# Stepwise changes to an antibody Fv against UPF0102 protein CLFO_22760

The target was UPF0102 protein CLFO_22760, from Eubacteriales.

Target sequence: MKKKTGHYGEQLSRKYFINKGYLILNSNYRTRLGEIDIIAQKDDTIIFVEVKTRKTMTFGLAREAVNYKKQVTLIKLAEQYIQYKKLKNMNFRFDVMEVQWNENKNQYEINHIENAF

Starting Fv, numbered sequentially along each chain: VH: EVQLQESGPSLVKPSQTLSLTCSVTGDSISSVLWSWIRKFPGNKLEYMGYIPRLVNPKYHPSLKSRISITRDTSKNQYYLQLNSVTTEDTATYYCAREEDVYWGQGTSVTVSS VL: DIVLTQSPATLSVTPGDSVSLSCRASQSISDDLHWYQQKSHESPRLLIKYASESLSGIPSRFSGSGSGTDFTLSINSVETEDFGMYFCQQVQYFSFTFGGGTKLEIK

This is the structural model for those sequences.
């Protein structure tokens, strides 16, 4: 469990979505299958978000870390949530938030990848 | 046991829409992902896309403008629609359950005038 | 897309031989590689998941190894029922591309 860096990346991501007009429905939604970092809604669209936080990264992209196994796990978790909340007539989407430290600007940068999978 | 069966036309004319159905029997409730894969002449396989049970499908980028994968959970069926076909879409089309390694028998589709 | 290169294209062997089939990825895919067998007039059959994971119902003579860019499917003591096509598939990056296949045929 990566408490400091991952927690901060998730905080920044939630703030990003709030500023974009999303309502945060859940943070760290957990079942026996695993966890969804952020669940948010805007209009009739619900997004399930994986947050990837990197302190140092030479050339990798965060979206490269959501392989088939992780996609299946996140889809299963999302479907458990949909059934648990009895959601109907909604659009569902899976997004990735890349949160990366920029040494040149001394700040974190956010890259929102819509429909990542 | 899970069984998948593709159905649809074996011959489609260029510029038309190819429509295929995958009928599933056995165990549809435990399955998360249902996919379409095609095998071209010459043994080349292409993963076309998938549809989960409750959420939106995902498509191969090269097909994104022409492909639609849909489902009818009440009939335990899912569907492939490929618009504006050309002879290069001639292939054997399979539906598959990616979690449990079950593939349908495949249906051969020829796109020809 | 990630390119998977399978070699050799054709491998001719006698039943009882042990063989290795190669799959090379154009970039690292960790262990996110599946192996399939397809016999004539049949659908593909998954043999190995995630480079080396065994599957129930698959004979133990099939095993997989490798990670990163270089992967191997090994068949210990080939049986007559093993002849056919073998495909690898990368499952790290959508669009989950397949290799071009290796034909295993009787010498």
């Amino acid at each position: 469990m990566k408490k400091k860096t991952g927690h901060y990346g998730e905080q920044l991501s939630r703030k990003y979505f709030i500023n974009k007009g999303y309502l945060i429905l859940n943070s760290n939604y957990r079942t026996r299958l695993g966890e969804i970092d952020i669940i948010a809604q805007k209009d009739d669209t619900i997004i399930f978000v994986e947050v990837k936080t990197r302190k140092t990264m030479t050339f990798g992209l965060a979206r490269e870390a959501v392989n088939y196994k992780k996609q299946v796990t996140l889809i299963k978790l999302a479907e458990q949530y949909i059934q648990y909340k009895k959601l109907k007539n909604m659009n569902f989407r899976f997004d990735v938030m890349e949160v990366q430290w920029n040494e040149n600007k001394n700040q974190y940068e956010i890259n929102h990848i819509e429909n990542a999978f | 046991e899970v069984q998948l069966q593709e159905s649809g036309p074996s011959l489609v004319k260029p510029s038309q829409t190819l429509s295929l159905t995958c009928s599933v029997t056995g165990d549809s409730i435990s399955s998360v992902l249902w996919s379409w894969i095609r095998k071209f002449p010459g043994n080349k396989l292409e993963y076309m896309g998938y549809i989960p049970r409750l959420v939106n499908p995902k498509y191969h980028p090269s097909l994104k403008s022409r492909i639609s994968i849909t489902r009818d959970t009440s009939k335990n069926q899912y569907y492939l629609q490929l618009n504006s076909v050309t002879t290069e879409d001639t292939a054997t089309y399979y539906c598959a359950r990616e979690e449990d390694v079950y593939w349908g028998q495949g249906t051969s589709v020829t796109v020809s005038s | 897309d990630i390119v998977l290169t399978q070699s050799p294209a054709t491998l001719s062997v006698t039943p009882g031989d042990s063989v290795s089939l190669s799959c090379r990825a154009s970039q690292s895919i960790s262990d996110d590689l599946h192996w399939y067998q397809q016999k004539s007039h049949e659908s593909p059959r998954l043999l190995i998941k995630y480079a080396s994971e065994s599957l129930s119902g698959i004979p133990s003579r099939f095993s997989g190894s490798g990670s990163g860019t270089d992967f191997t499917l090994s068949i210990n003591s080939v049986e007559t029922e093993d002849f056919g096509m073998y495909f690898c598939q990368q499952v790290q990056y959508f669009s989950f591309t397949f290799g071009g296949g290796t034909k295993l045929e009787i010498k």

All structures and binding outcomes here were predicted by computation, and none was measured experimentally.

## 1. Heavy-chain Glu99

The first change put aspartate in place of heavy-chain Glu99, a CDR-H3 residue that grazed target Tyr68 and Val72. The variant was predicted to match the starting design in binding and was not kept. Aspartate made no lasting contact with the target, which suggested that the original light touch had contributed little.

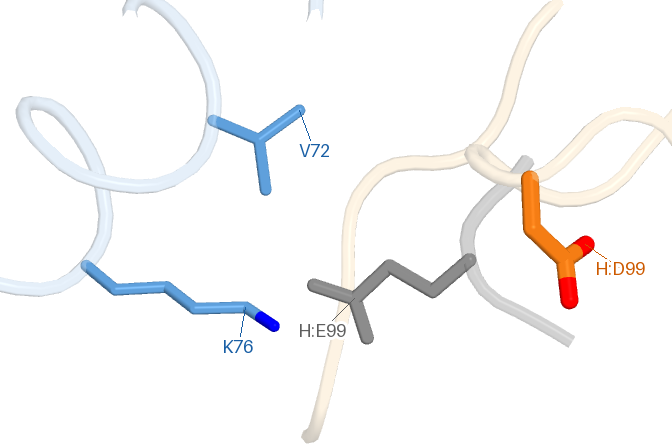
Aspartate in place of heavy-chain Glu99, with the old side chain gray, the new one orange, and target Val72 and Lys76 blue. Only one of the repeated predictions is pictured each time, with dashes for its possible hydrogen bonds; the description keeps to bonds found in a majority of the models.

## 2. Light-chain Tyr93

Glutamate went in place of light-chain Tyr93, which sat in CDR-L3 without consistently touching the target. Affinity was estimated to be close to that of the starting design, which stayed the best so far. Glutamate only brushed target Ala65, probably too lightly to matter, and heavy-chain Arg53 lost its hydrogen bond to target Gln83 at no apparent cost.

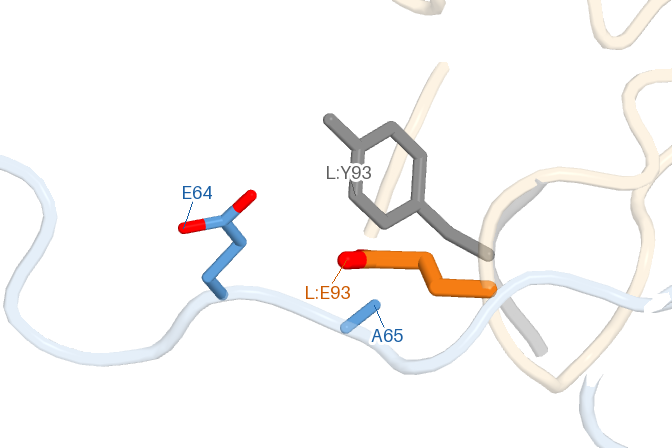
Glutamate in place of light-chain Tyr93, with target Glu64 and Ala65.

## 3. Heavy-chain Arg53

This step put leucine in place of heavy-chain Arg53 in CDR-H2. The arginine hydrogen-bonded to target Gln83 and, through its backbone, to target Glu79. The change was predicted to leave the Fv about as able to bind, and was set aside.

Leucine kept the backbone bond and lost the one to Gln83, while heavy-chain Tyr47 and Val55 gained hydrogen bonds to target Tyr68 and Glu79, respectively. The Gln83 bond seemed either dispensable or readily offset.

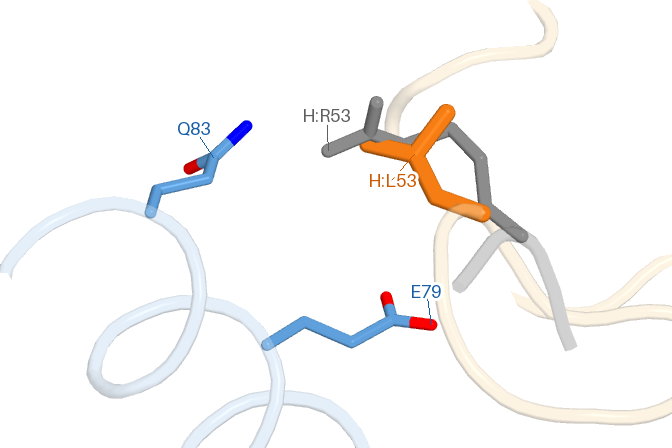
Leucine in place of heavy-chain Arg53, with target Glu79 and Gln83.

## 4. Light-chain Gln92

Histidine was tried in place of light-chain Gln92, a CDR-L3 residue in faint contact with target Val66 and Asn67. Applied to the starting design, the change favored predicted binding, and this variant became the best design so far.

Histidine kept both faint contacts and added another with target Ala65. Elsewhere, the backbones of heavy-chain Asn56 and target Phe92 formed a hydrogen bond. The ring may have fitted the target loop better, but these small differences did not clearly explain the gain.

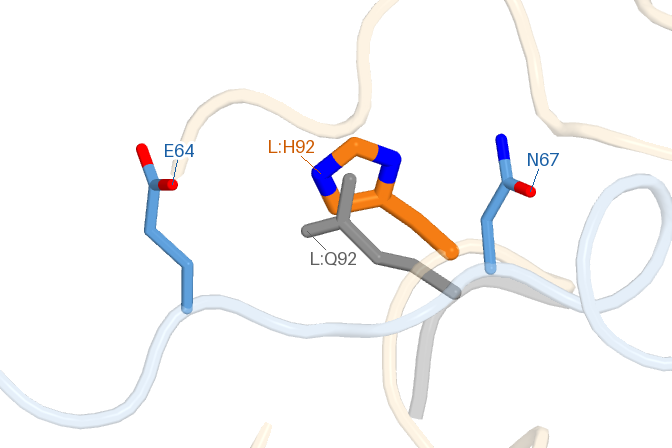
Histidine in place of light-chain Gln92, with target Glu64 and Asn67.

## 5. Heavy-chain Arg53

With light-chain His92 carried forward, isoleucine went in place of heavy-chain Arg53, whose backbone still bonded to target Glu79. As a result, computed affinity was lost, and the change was dropped.

That bond survived and a few contacts formed elsewhere, but heavy-chain Tyr50, Asn56 and Lys58 lost hydrogen bonds to target Gln71, Phe92 and Ala116, respectively. Since leucine had been tolerated in the starting design, the likelier cause was isoleucine's branching next to the backbone, rather than the missing charge.

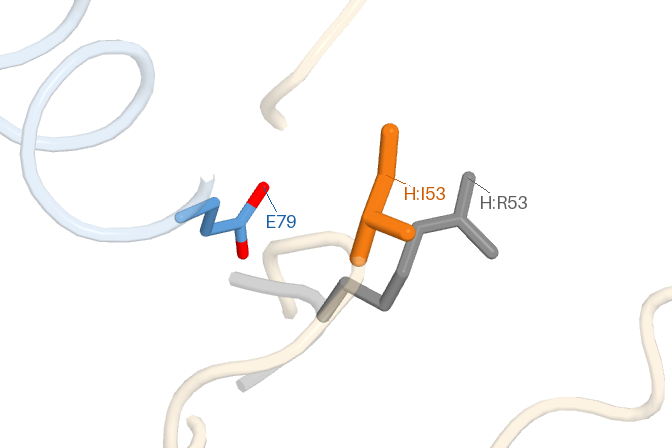
Isoleucine in place of heavy-chain Arg53, with target Glu79.

## 6. Heavy-chain Leu33

Serine was put in place of heavy-chain Leu33, the CDR-H1 residue resting against target Tyr68. Judged against the best design so far, the variant's predicted hold was far looser, so leucine stayed. The complex could not be modelled reliably enough to read new contacts. Small, polar serine presumably could not replace the nonpolar surface that leucine offered the tyrosine ring.

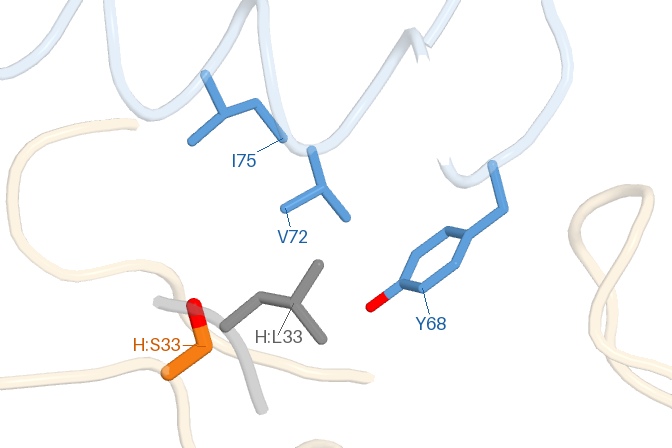
Serine in place of heavy-chain Leu33, with target Tyr68, Val72 and Ile75.

## 7. Heavy-chain Val32

This step put glutamate in place of heavy-chain Val32, which lay in CDR-H1 against Ile75 and Lys76 of a target helix. The variant underperformed the best design so far in predicted binding and was discarded.

Glutamate lost Ile75 and only skimmed Lys76, forming no salt bridge. Among other shifts, neighboring heavy-chain Leu33 traded target Tyr68 for Val72. A compact nonpolar group probably suited the isoleucine and the lysine's hydrocarbon stem better than a carboxylate did.

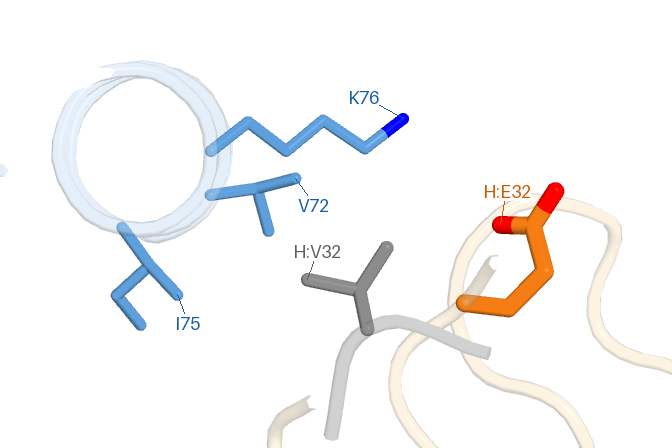
Glutamate in place of heavy-chain Val32, with target Val72, Ile75 and Lys76.

## 8. Light-chain Val91

Histidine went in place of light-chain Val91 in CDR-L3. The valine pressed against target Tyr68, and their backbones shared a hydrogen bond. Affinity was estimated to be lower than that of the best design so far, and valine was retained.

Histidine still touched Tyr68, but the backbone bond disappeared, as did hydrogen bonds elsewhere to target Asn67, Gln71 and Phe92. The bulkier ring may have nudged the loop out of position.

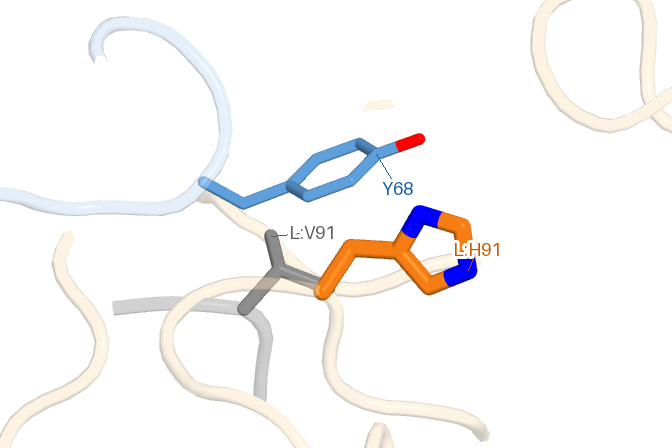
Histidine in place of light-chain Val91, with target Tyr68.

## 9. Heavy-chain Tyr50

Phenylalanine was tried in place of heavy-chain Tyr50, a CDR-H2 residue that hydrogen-bonded to target Gln71 and leaned on Ile75. The change was predicted to leave the Fv less able to bind, and was not adopted.

The ring still met Ile75, but without a hydroxyl it could not bond to Gln71. Heavy-chain Asn56 and Lys58 also lost their hydrogen bonds to the target backbone, so the hydroxyl may have helped to seat the whole loop.

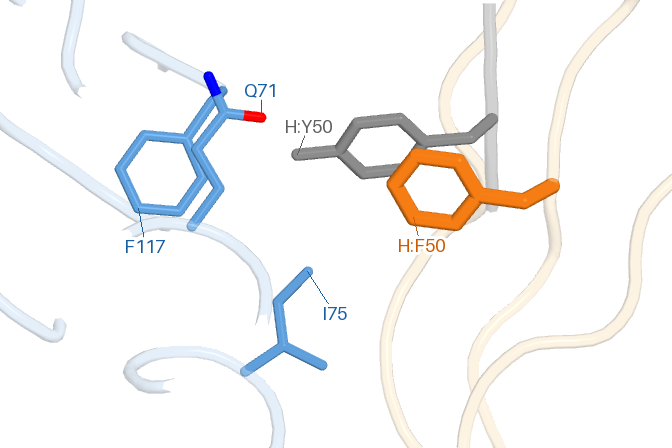
Phenylalanine in place of heavy-chain Tyr50, with target Gln71, Ile75 and Phe117.

## 10. Heavy-chain Asn56

Serine went in place of heavy-chain Asn56 in CDR-H2. The asparagine lay against Phe92 on a target strand and bonded to its backbone through both main chain and side chain. Applied to the best design so far, the change was roughly neutral for computed binding and was not kept. Serine retained only a side-chain hydrogen bond to that backbone, so a small polar residue appeared sufficient.

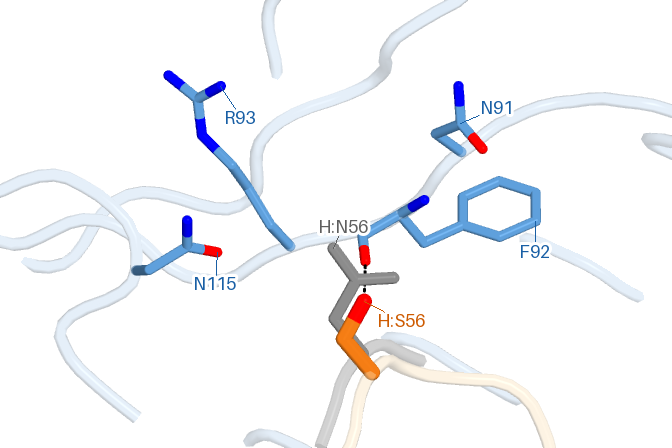
Serine in place of heavy-chain Asn56, with target Asn91, Phe92, Arg93 and Asn115.

## 11. Light-chain Asp32

This step put glutamate in place of light-chain Asp32, a CDR-L1 residue that touched and hydrogen-bonded to target Asn67. Predicted affinity fell as a result, and aspartate stayed. Glutamate made the same contacts, so they did not explain the loss. Its extra methylene may have made the carboxylate harder to hold in position.

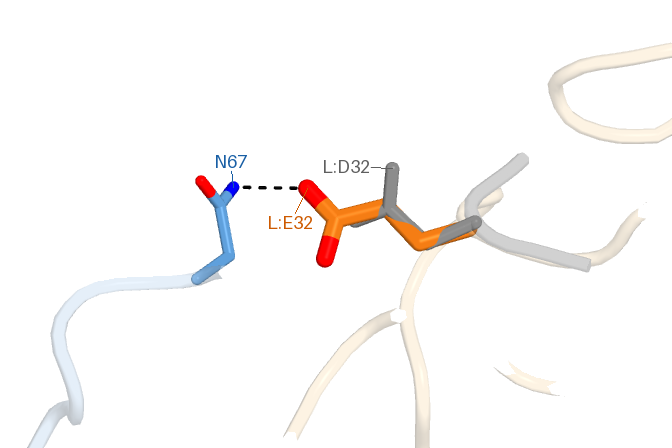
Glutamate in place of light-chain Asp32, with target Asn67.

## 12. Light-chain Phe96

Aspartate was put in place of light-chain Phe96, whose ring in CDR-L3 sat against target Tyr68. Compared with the best design so far, the variant's modelled grip was much looser, and it was discarded. No dependable bound arrangement emerged. Burying a charge beside the tyrosine, while removing nonpolar contact, was probably costly.

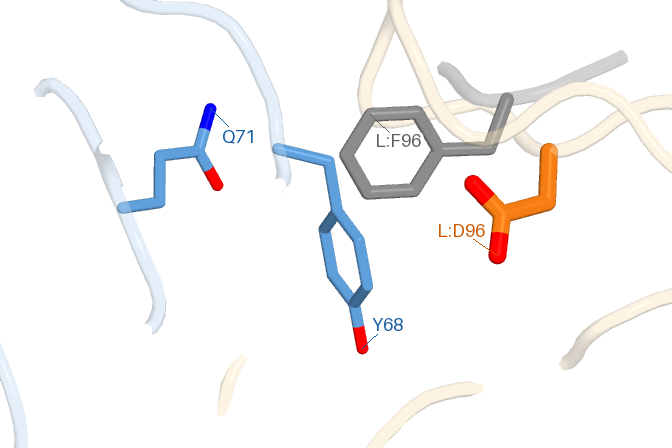
Aspartate in place of light-chain Phe96, with target Tyr68 and Gln71.

## 13. Heavy-chain Lys58

Isoleucine went in place of heavy-chain Lys58, which reached from CDR-H2 to lie along target Phe117 and hydrogen-bond to the Ala116 backbone. The variant roughly matched the best design so far in predicted binding and was not carried forward.

Isoleucine kept the Phe117 contact without the hydrogen bond. Nonpolar contact may have mattered more than charge here, although gains elsewhere, including a bond from heavy-chain Glu98 to target Tyr68, could have compensated.

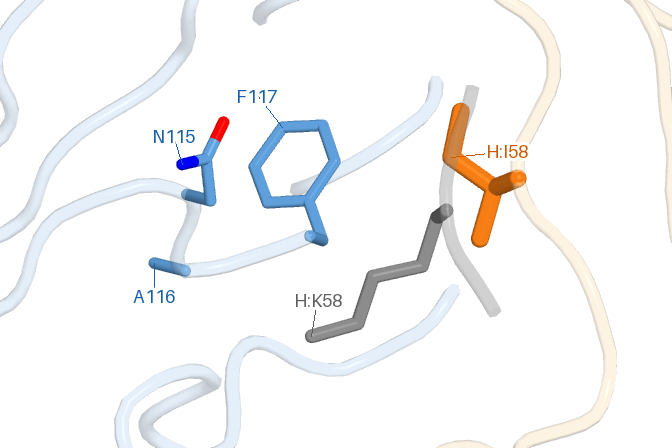
Isoleucine in place of heavy-chain Lys58, with target Asn115, Ala116 and Phe117.

## 14. Light-chain Asp32

Glutamine was tried in place of light-chain Asp32, the hydrogen-bonding partner of target Asn67. Affinity was estimated to be far lower than that of the best design so far, and the change was dropped.

Glutamine touched Asn67 but no longer bonded to it. Because similarly sized glutamate had cost less, the negative charge seemed important, perhaps owing to nearby target Lys69.

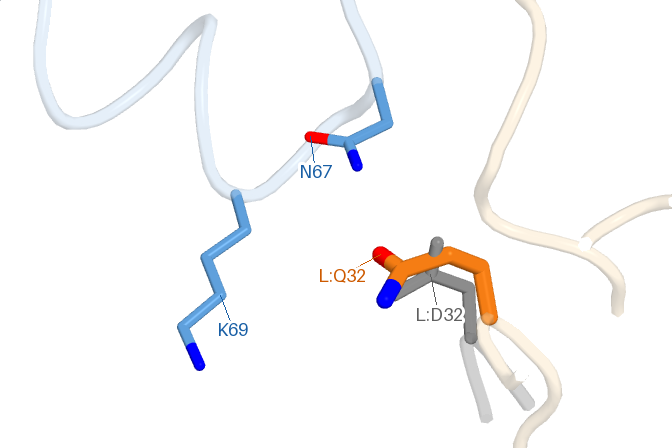
Glutamine in place of light-chain Asp32, with target Asn67 and Lys69.

## 15. Light-chain Phe96

Leucine went in place of light-chain Phe96, which rested against target Tyr68. The change was predicted to leave the Fv better able to bind, and the variant became the best design so far.

Leucine maintained the Tyr68 contact. Light-chain Asp32 gained a salt bridge with target Lys69, the heavy-chain Val55 backbone bonded to target Glu79, and heavy-chain Leu33 moved from target Tyr68 to Val72. Heavy-chain Tyr50 lost its bond to target Gln71, and heavy-chain Asn56 its backbone pairing with target Phe92, so neither appeared essential. A smaller, still nonpolar side chain may have let the target settle more favorably between the chains.

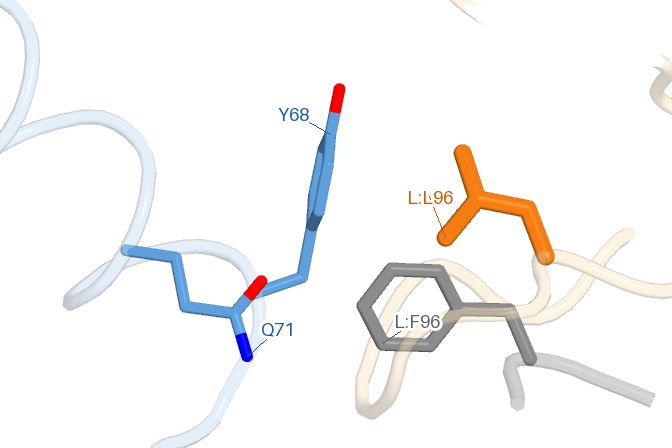
Leucine in place of light-chain Phe96, with target Tyr68 and Gln71.

## 16. Heavy-chain Glu98

With light-chain Leu96 also carried forward, asparagine went in place of heavy-chain Glu98, a CDR-H3 residue hydrogen-bonded to target Tyr68. Applied to the best design so far, the change was computed to be about neutral for binding and was not kept. Asparagine also bonded to Tyr68, suggesting that this contact did not require a charge.

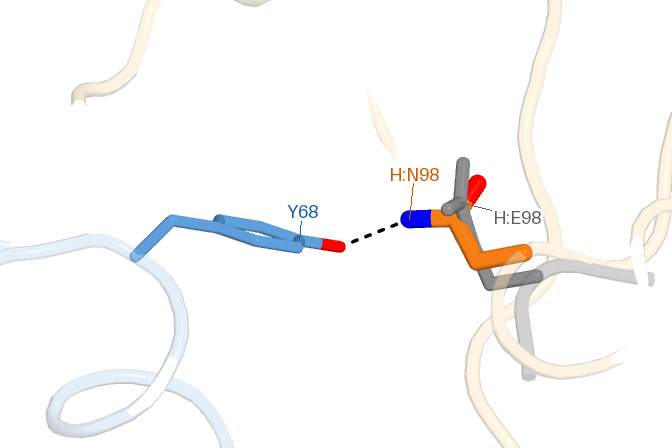
Asparagine in place of heavy-chain Glu98, with target Tyr68.

## The final design

The overall best design carried histidine in place of light-chain Gln92 and leucine in place of light-chain Phe96. It was predicted to bind far better than the starting design, with moderate confidence in the modelled interface.

Final sequence: VH: EVQLQESGPSLVKPSQTLSLTCSVTGDSISSVLWSWIRKFPGNKLEYMGYIPRLVNPKYHPSLKSRISITRDTSKNQYYLQLNSVTTEDTATYYCAREEDVYWGQGTSVTVSS VL: DIVLTQSPATLSVTPGDSVSLSCRASQSISDDLHWYQQKSHESPRLLIKYASESLSGIPSRFSGSGSGTDFTLSINSVETEDFGMYFCQQVHYFSLTFGGGTKLEIK

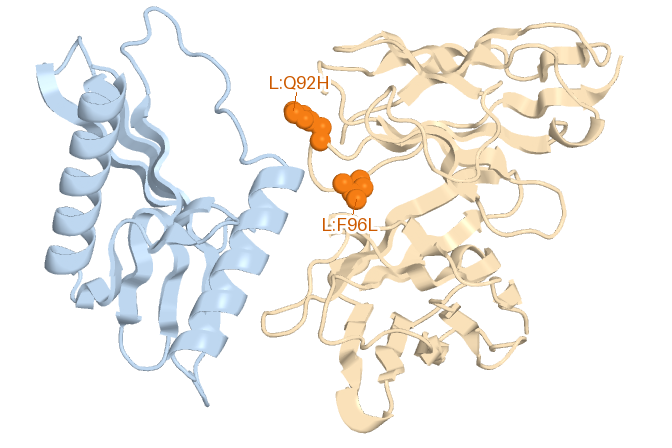
The whole final complex, with the target pale blue, the Fv pale orange, and the changed light-chain His92 and Leu96 side chains as orange spheres.

## What the predictions favored for this target

The predictions favored nonpolar side chains around target Tyr68 and its helix: leucine at light-chain 96 and heavy-chain 33, and valine at light-chain 91 and heavy-chain 32. Histidine was preferred to glutamine at light-chain 92, whose backbone bonded to that of target Tyr68 in the final model. Beside target Asn67 and Lys69, light-chain 32 did best with a short acidic side chain, while heavy-chain 50 did better with its tyrosine hydroxyl.

Heavy-chain residues 52 to 55 extended the interface over target Ile75, Ile82, Phe92 and Phe94, with backbone bonds to Glu79, though only position 53 was varied. Single changes at heavy-chain 56, 58, 98 and 99 and light-chain 93 were tolerated without predicted gain.

The predictions argued most strongly against serine at heavy-chain 33, aspartate at light-chain 96 and glutamine at light-chain 32. They also disfavored glutamate at position 32 of either chain, histidine at light-chain 91, phenylalanine at heavy-chain 50 and isoleucine at heavy-chain 53. Overall, they favored well-fitted nonpolar contact around target Tyr68, with a short acid beside it.